Biochemist: The target is a carboxymuconolactone decarboxylase-like domain-containing protein from Natronolimnobius sp. AArcel1: MNTELWTETGLTSQESECVILAIARAMDFDYQWHDHVIAARERAGLSRDTILAISREETDAIDEPNRSLVEYAFEFVETAGNISEKTHERIASEYSDNTIAGLAILAGYYVSMVHILRVLDIRLEEEFVGWELENYNS

The starting nanobody, numbered sequentially, is: EVQLVESGGGQVETGGSLRLSCQASGSLLDLDEVAWFRQRPGKEREFVATIIRVDGRITYGSSVKGRFTISRDNAKSTVYLQMNSLKPEDTAVYYCYADNPYSYSWGQGTQVTVSS

The two are predicted to dock like this:
């Protein structure tokens, strides 16, 4: 399910991981952060500097289009999807309507996964990579 | 798992051009994303260019925008990276990347060396 949802949004792997990591960070969910740091680094090739910028909420340090997606994701969590006109316009300047719909679905899916995995008490079975990659050298 | 084979790397003088090829082991229509990344000496692997199958959207890294062009030839199952106005800082191993809903793959890489 999640792989097909992810790949049919119209976002690149890097763009998708930026959204997912931002959701995990905004909701302080270590399980999702951990899994997706690994996916971002090893599958999508997202730079360590970008991941650190997401962790620190220093979005000015992130190159477009990833910056606008991260800002969208933070706002998505903070406002429960009441995305401001300014944020929507930045996204719409780069992405088609189909991709914008996919972005909203992706963000909502990963918010729901945070809630579901917390309710089910799903825990890491290995050392957490760290919010600033303290335990992850790749 | 899709197999990816890069070719076209080599040595070129500053200001020169090279075209890299990435041949996939199946139809490009079965891949959702095909991309180029590079790893410069002592640096992390960084994004260069990508093409998305569903809508054909193309994205470039800021350091190569305007100088590099990604394209594809579905009949040959090949994605290209045309590199123009090459600079010494473009010296790197260039990797092809592709994915679909079930898997992803990296190529083995091809060396590009830009001399001054």
């Amino acid at each position: 399910m999640n792989t097909e949802l992810w790949t049919e949004t119209g976002l690149t792997s890097q763009e998708s991981e930026c959204v997912i990591l931002a959701i995990a960070r905004a909701m302080d969910f270590d399980y999702q952060w951990h899994d997706h740091v690994i996916a971002a680094r090893e599958r999508a090739g997202l730079s360590r500097d970008t991941i650190l910028a997401i962790s620190r909420e220093e979005t000015d340090a992130i190159d477009e289009p990833n910056r606008s997606l991260v800002e969208y994701a933070f706002e998505f969590v903070e406002t429960a999807g009441n995305i401001s006109e300014k944020t929507h316009e930045r996204i719409a300047s780069e992405y088609s309507d189909n991709t914008i719909a996919g972005l909203a679905i992706l963000a909502g899916y990963y918010v729901s996964m945070v809630h579901i995995l917390r309710v089910l008490d799903i825990r890491l079975e290995e050392e957490f990579v760290g919010w600033e990659l303290e335990n992850y050298n790749s | 798992e899709v197999q990816l084979v890069e070719s076209g790397g080599g040595q070129v003088e500053t200001g020169g051009s090279l075209r890299l090829s990435c041949q996939a082991s199946g139809s490009l229509l079965d891949l959702d994303e095909v991309a180029w990344f590079r790893q410069r000496p002592g640096k992390e692997r960084e994004f260069v260019a990508t093409i998305i199958r569903v809508d054909g959207r193309i994205t470039y890294g800021s350091s190569v925008k305007g100088r590099f062009t990604i394209s594809r030839d579905n009949a040959k199952s090949t994605v290209y990276l045309q590199m123009n106005s090459l600079k010494p800082e473009d010296t790197a191993v260039y990797y092809c990347y592709a994915d679909n809903p079930y898997s992803y793959s990296w190529g083995q890489g091809t060396q590009v060396t830009v001399s001054s």

Structural biologist: All structures here are computed, and every verdict on binding rests on a predicted interface score, not a measurement.

Biochemist: What does D55E do in the binder's CDR2?

Structural biologist: Asp55 has no contacts to assign, since the starting design lacks a reliable pose. The edit is predicted to improve binding and gives us the working design. Glu55 hydrogen-bonds to target Ser96, perhaps because the extra methylene extends its reach.

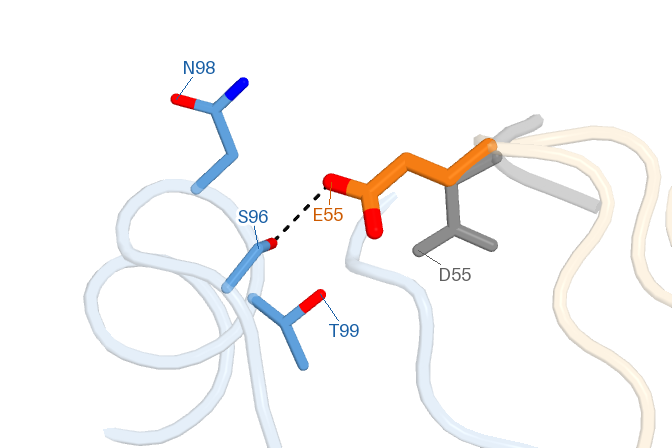
D55E near target Ser96, Asn98 and Thr99, with the old side chain gray, the new one orange and target residues blue. In every panel, a dashed line is a polar contact in that particular model; the discussion ignores those that don't recur across predictions.

Biochemist: And D99Y, in CDR3?

Structural biologist: Asp99 hydrogen-bonds to target Ser13 and forms a salt bridge with Arg43. The modelled interface improves, so Tyr99 stays. It only grazes target Thr7 and Arg43, which hardly explains the gain, though binder Phe37 now rests against target Gln14.

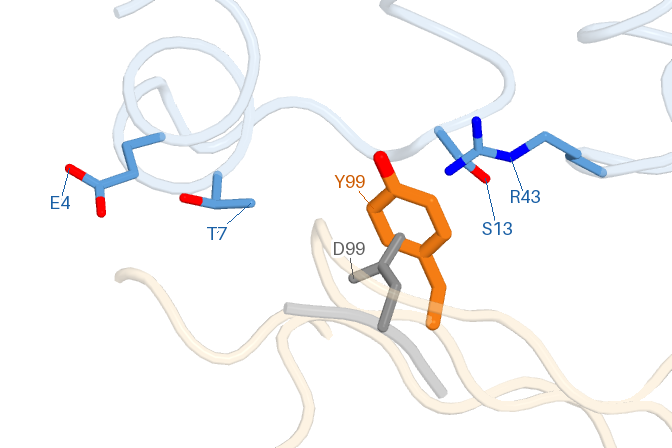
D99Y with target Thr7, Ser13 and Arg43.

Biochemist: What about R53I in CDR2?

Structural biologist: Arg53 makes a salt bridge with target Glu8. The mutant is expected to be a weaker binder and is dropped. Ile53 finds no stable partner, and binder Ile52 and Val54 lose their packing on target Gly10, suggesting the charge pair steadies this loop.

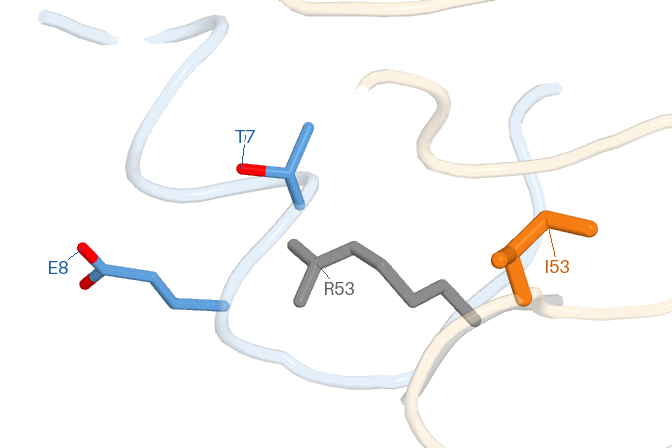
R53I beside target Thr7 and Glu8.

Biochemist: Suppose D32T in CDR1 comes with T59I in CDR2?

Structural biologist: Asp32 brushes target Thr7, and Thr59 lies against Pro65. The score is about level, so the working design stands. Thr32 packs on target Thr7 and Ile59 on Pro65, while binder Thr50 loses contact with target Thr12.

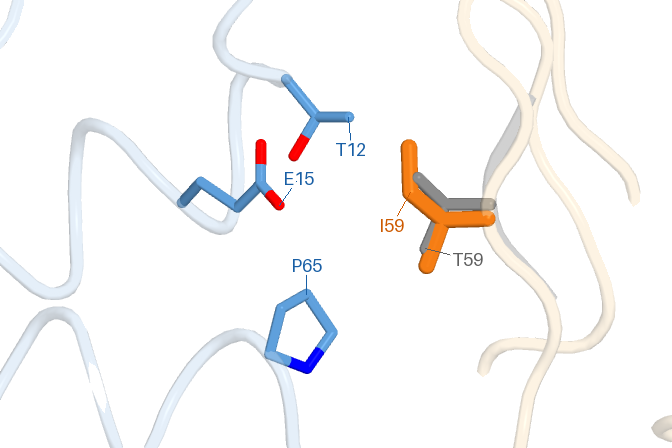
T59I with target Thr12, Glu15 and Pro65.

Biochemist: How does E33T fare in CDR1?

Structural biologist: Glu33 packs against target Thr12 and hydrogen-bonds to Ser13, including its backbone. The modelled interface deteriorates sharply, and the edit is discarded. No dependable pose remains; threonine is probably too short to make those bonds.

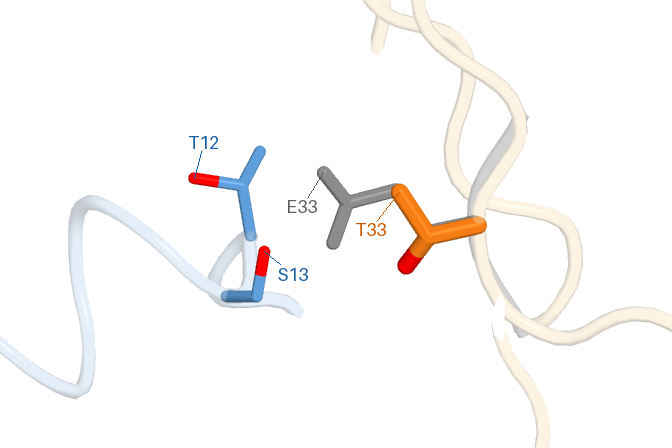
E33T laid onto the working design's pose, by target Thr12 and Ser13.

Biochemist: What of D32G with E55Q?

Structural biologist: Asp32 skims target Thr7, and Glu55 bonds to Ser96. This pair is inferior by the score and is set aside. Gly32 still skims target Thr7, while Gln55 only brushes Ser96 and Asn98. The lost hydrogen bond may matter, but glycine could also loosen CDR1.

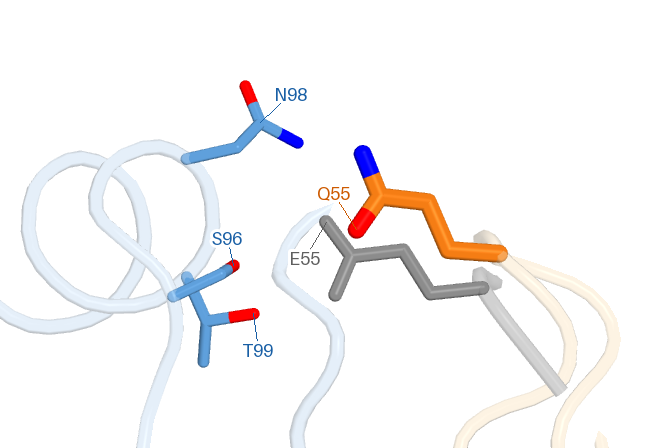
E55Q near target Ser96, Asn98 and Thr99.

Biochemist: And R57F, in CDR2?

Structural biologist: Arg57 bonds to the backbone of target Gly10, forms a salt bridge with Glu15 and packs on Tyr95. The edit is predicted to impair binding severely, so arginine stays. The pose becomes uncertain, presumably because a phenyl ring offers neither charge nor hydrogen-bond donors.

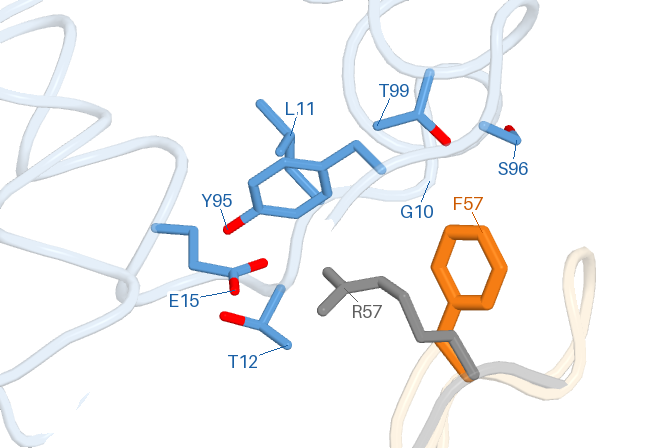
R57F laid onto the working design's pose, among target Gly10, Glu15 and Tyr95.

Biochemist: What happens with V54N and E55L together?

Structural biologist: Val54 rests on target Glu8 and Gly10, and Glu55 bonds to Ser96. A weaker binder is expected, and neither edit is kept. Asn54 grazes target Glu8, Thr9 and Gly10, and Leu55 cannot make the side-chain bond to Ser96. Either change could be responsible.

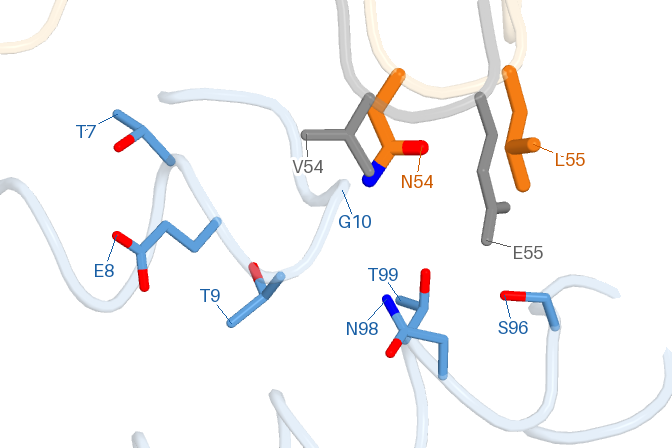
V54N and E55L with target Glu8, Thr9, Gly10 and Ser96.

Biochemist: What does E33Q do?

Structural biologist: It replaces the glutamate that engages target Thr12 and Ser13. The mutant is superior by the score and becomes the working design. Gln33 keeps the Thr12 packing and the Ser13 backbone bond, and trades its other Ser13 bond for one to target Gln14. Unlike threonine, it preserves the reach, and a neutral amide may suit this acidic target. Binder Glu44 also moves away from the like charge of target Asp49.

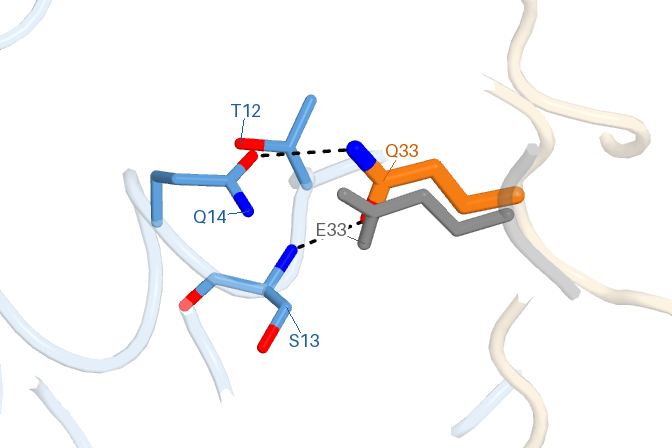
E33Q against target Thr12, Ser13 and Gln14.

Biochemist: And V54L alone?

Structural biologist: Val54 now sits against target Gly10. Predicted binding is essentially unchanged, so valine remains. Leu54 leans on target Glu8 instead, apparently an even exchange.

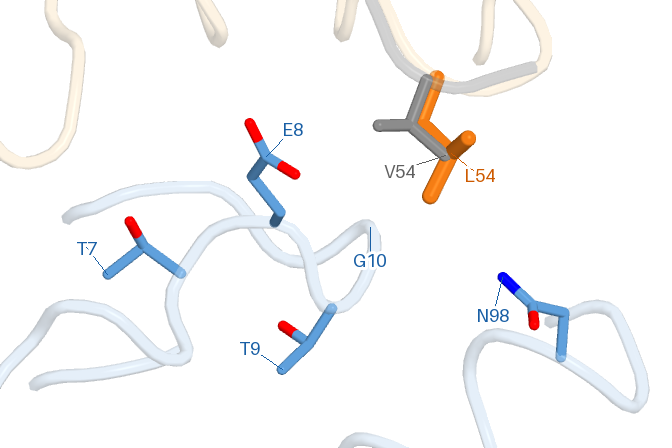
V54L near target Glu8 and Gly10.

Biochemist: How about E55S plus Y104E in CDR3?

Structural biologist: Glu55 bonds to target Ser96, and Tyr104 packs against Glu42 and Arg43. This mutant is far inferior by the score and is rejected. It has no trustworthy pose. Serine may fall short of its partner, and Glu104 would replace a ring with a like charge beside target Glu42, but the effects cannot be separated.

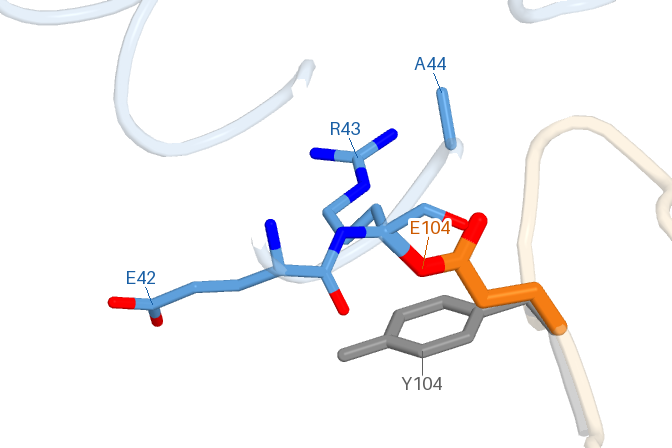
Y104E with target Glu42, Arg43 and Ala44.

Biochemist: What about L29D in CDR1 with I52T in CDR2?

Structural biologist: Leu29 has no consistent target contact, while Ile52 packs on target Gly10 and Thr12. The pair is expected to give a stronger binder, and both edits join the working design. Asp29 has no steady partner either, and Thr52 touches the same residues only lightly. Elsewhere, binder Tyr97 gains a hydrogen bond to target Ser13, and binder Glu44 packs on target Ser47. The benefit may be indirect, and neither edit can claim it alone.

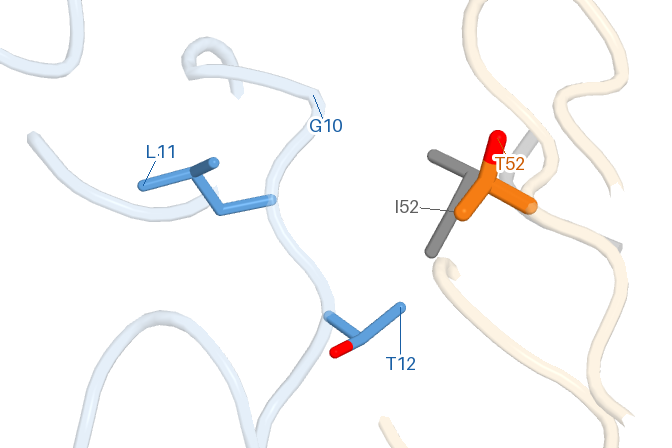
I52T beside target Gly10, Leu11 and Thr12.

Biochemist: Where does Y99E lead?

Structural biologist: Tyr99 by now packs against target Ser13 and Arg43. The modelled interface deteriorates, so tyrosine is retained. Glu99 bonds to target Ser13 and forms a salt bridge with Arg43, but binder Gln33 loses its bond to the Ser13 backbone. Both acids trail tyrosine here, perhaps because their bonds do not repay the cost of shedding water.

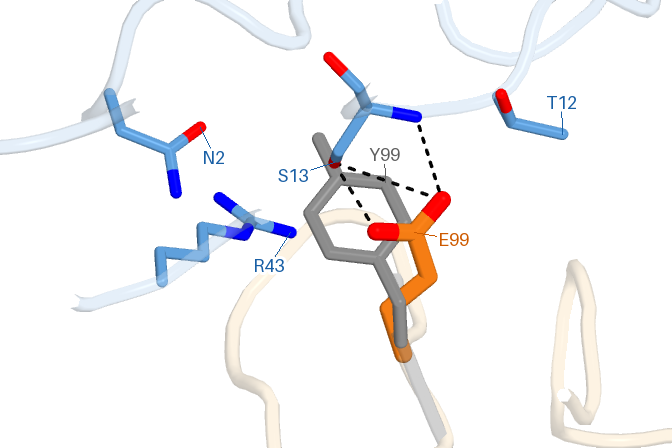
Y99E with target Ser13 and Arg43.

Biochemist: And R57S?

Structural biologist: Arg57 still engages target Gly10, Glu15 and Tyr95. A much weaker binder is expected, and the edit is abandoned. Again no convincing pose emerges. With both an aromatic and a small polar replacement faring badly, length and positive charge seem important.

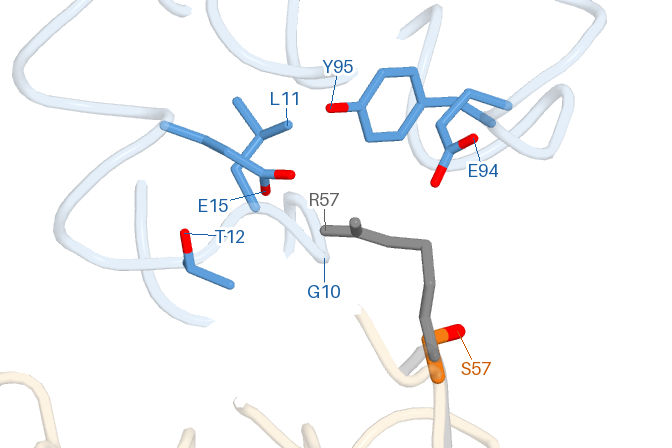
R57S laid onto the working design's pose, near target Gly10, Glu15 and Tyr95.

Biochemist: What does D32S do?

Structural biologist: Asp32 lightly touches target Thr7. The modelled interface is much the same, and the working design stands. Ser32 makes equally faint contact, so the charge seems to contribute little.

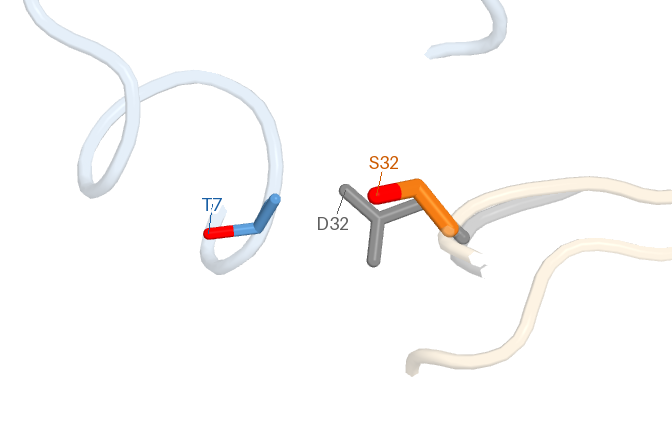
D32S beside target Thr7.

Biochemist: What about Y99I with P101G, both in CDR3?

Structural biologist: Tyr99 lies on target Ser13 and Arg43, and Pro101 on Thr7. Together the edits are predicted to impair binding greatly, and they are not adopted. Ile99 packs on target Trp6 and Arg43, while Gly101 only skims its neighbours. Some contacts form elsewhere, but binder Gln33, Tyr97 and Trp106 lose theirs with target Gln14, Ser13 and Gly45, respectively. Losing the aromatic ring, proline's rigidity or both may shift the loop.

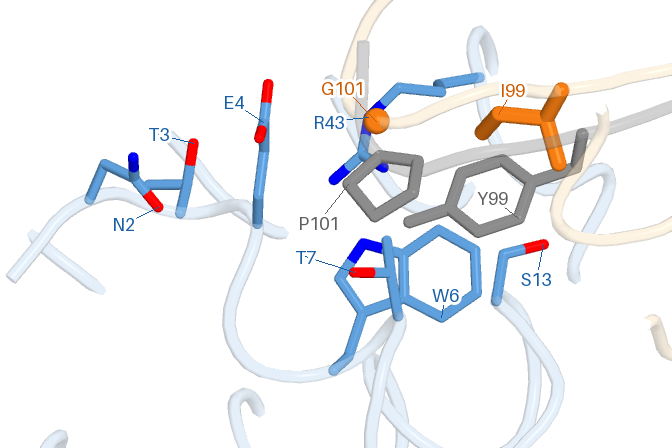
Y99I and P101G among target Trp6, Thr7, Ser13 and Arg43.

Biochemist: Which design comes out best overall?

Structural biologist: The one carrying L29D, E33Q, I52T, D55E and D99Y. It has a confident modelled interface and is expected to be a far stronger binder than the start: EVQLVESGGGQVETGGSLRLSCQASGSLDDLDQVAWFRQRPGKEREFVATITRVEGRITYGSSVKGRFTISRDNAKSTVYLQMNSLKPEDTAVYYCYAYNPYSYSWGQGTQVTVSS

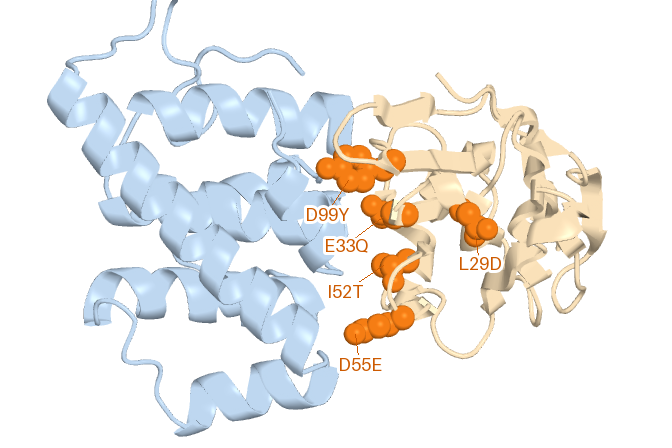
The whole final complex, with the target pale blue, the binder pale orange and side chains that differ from the start as orange spheres.

Biochemist: So what does this target want from a binder?

Structural biologist: The predictions favor long polar side chains facing the target's Glu8 to Glu15 stretch: arginine at binder position 57 for Glu15 and the Gly10 backbone, arginine at 53, and glutamine at 33 for Ser13 and Gln14. They also favor glutamate at binder position 55, reaching target Ser96.

Around target Arg43, they favor tyrosine at binder position 99. Binder Tyr97, Pro101, Tyr102 and Tyr104, with framework Phe37, Glu44 and Trp106, extend the interface, though none is varied alone. Binder Asp29 and Thr52 are supported only as a pair, while 32, 54 and 59 seem to tolerate modest changes.

The predictions argue against giving up either arginine, shortening residue 33, placing an acid at 99, or making the paired replacements that remove Tyr104 or Pro101. A new salt bridge alone does not guarantee better predicted binding.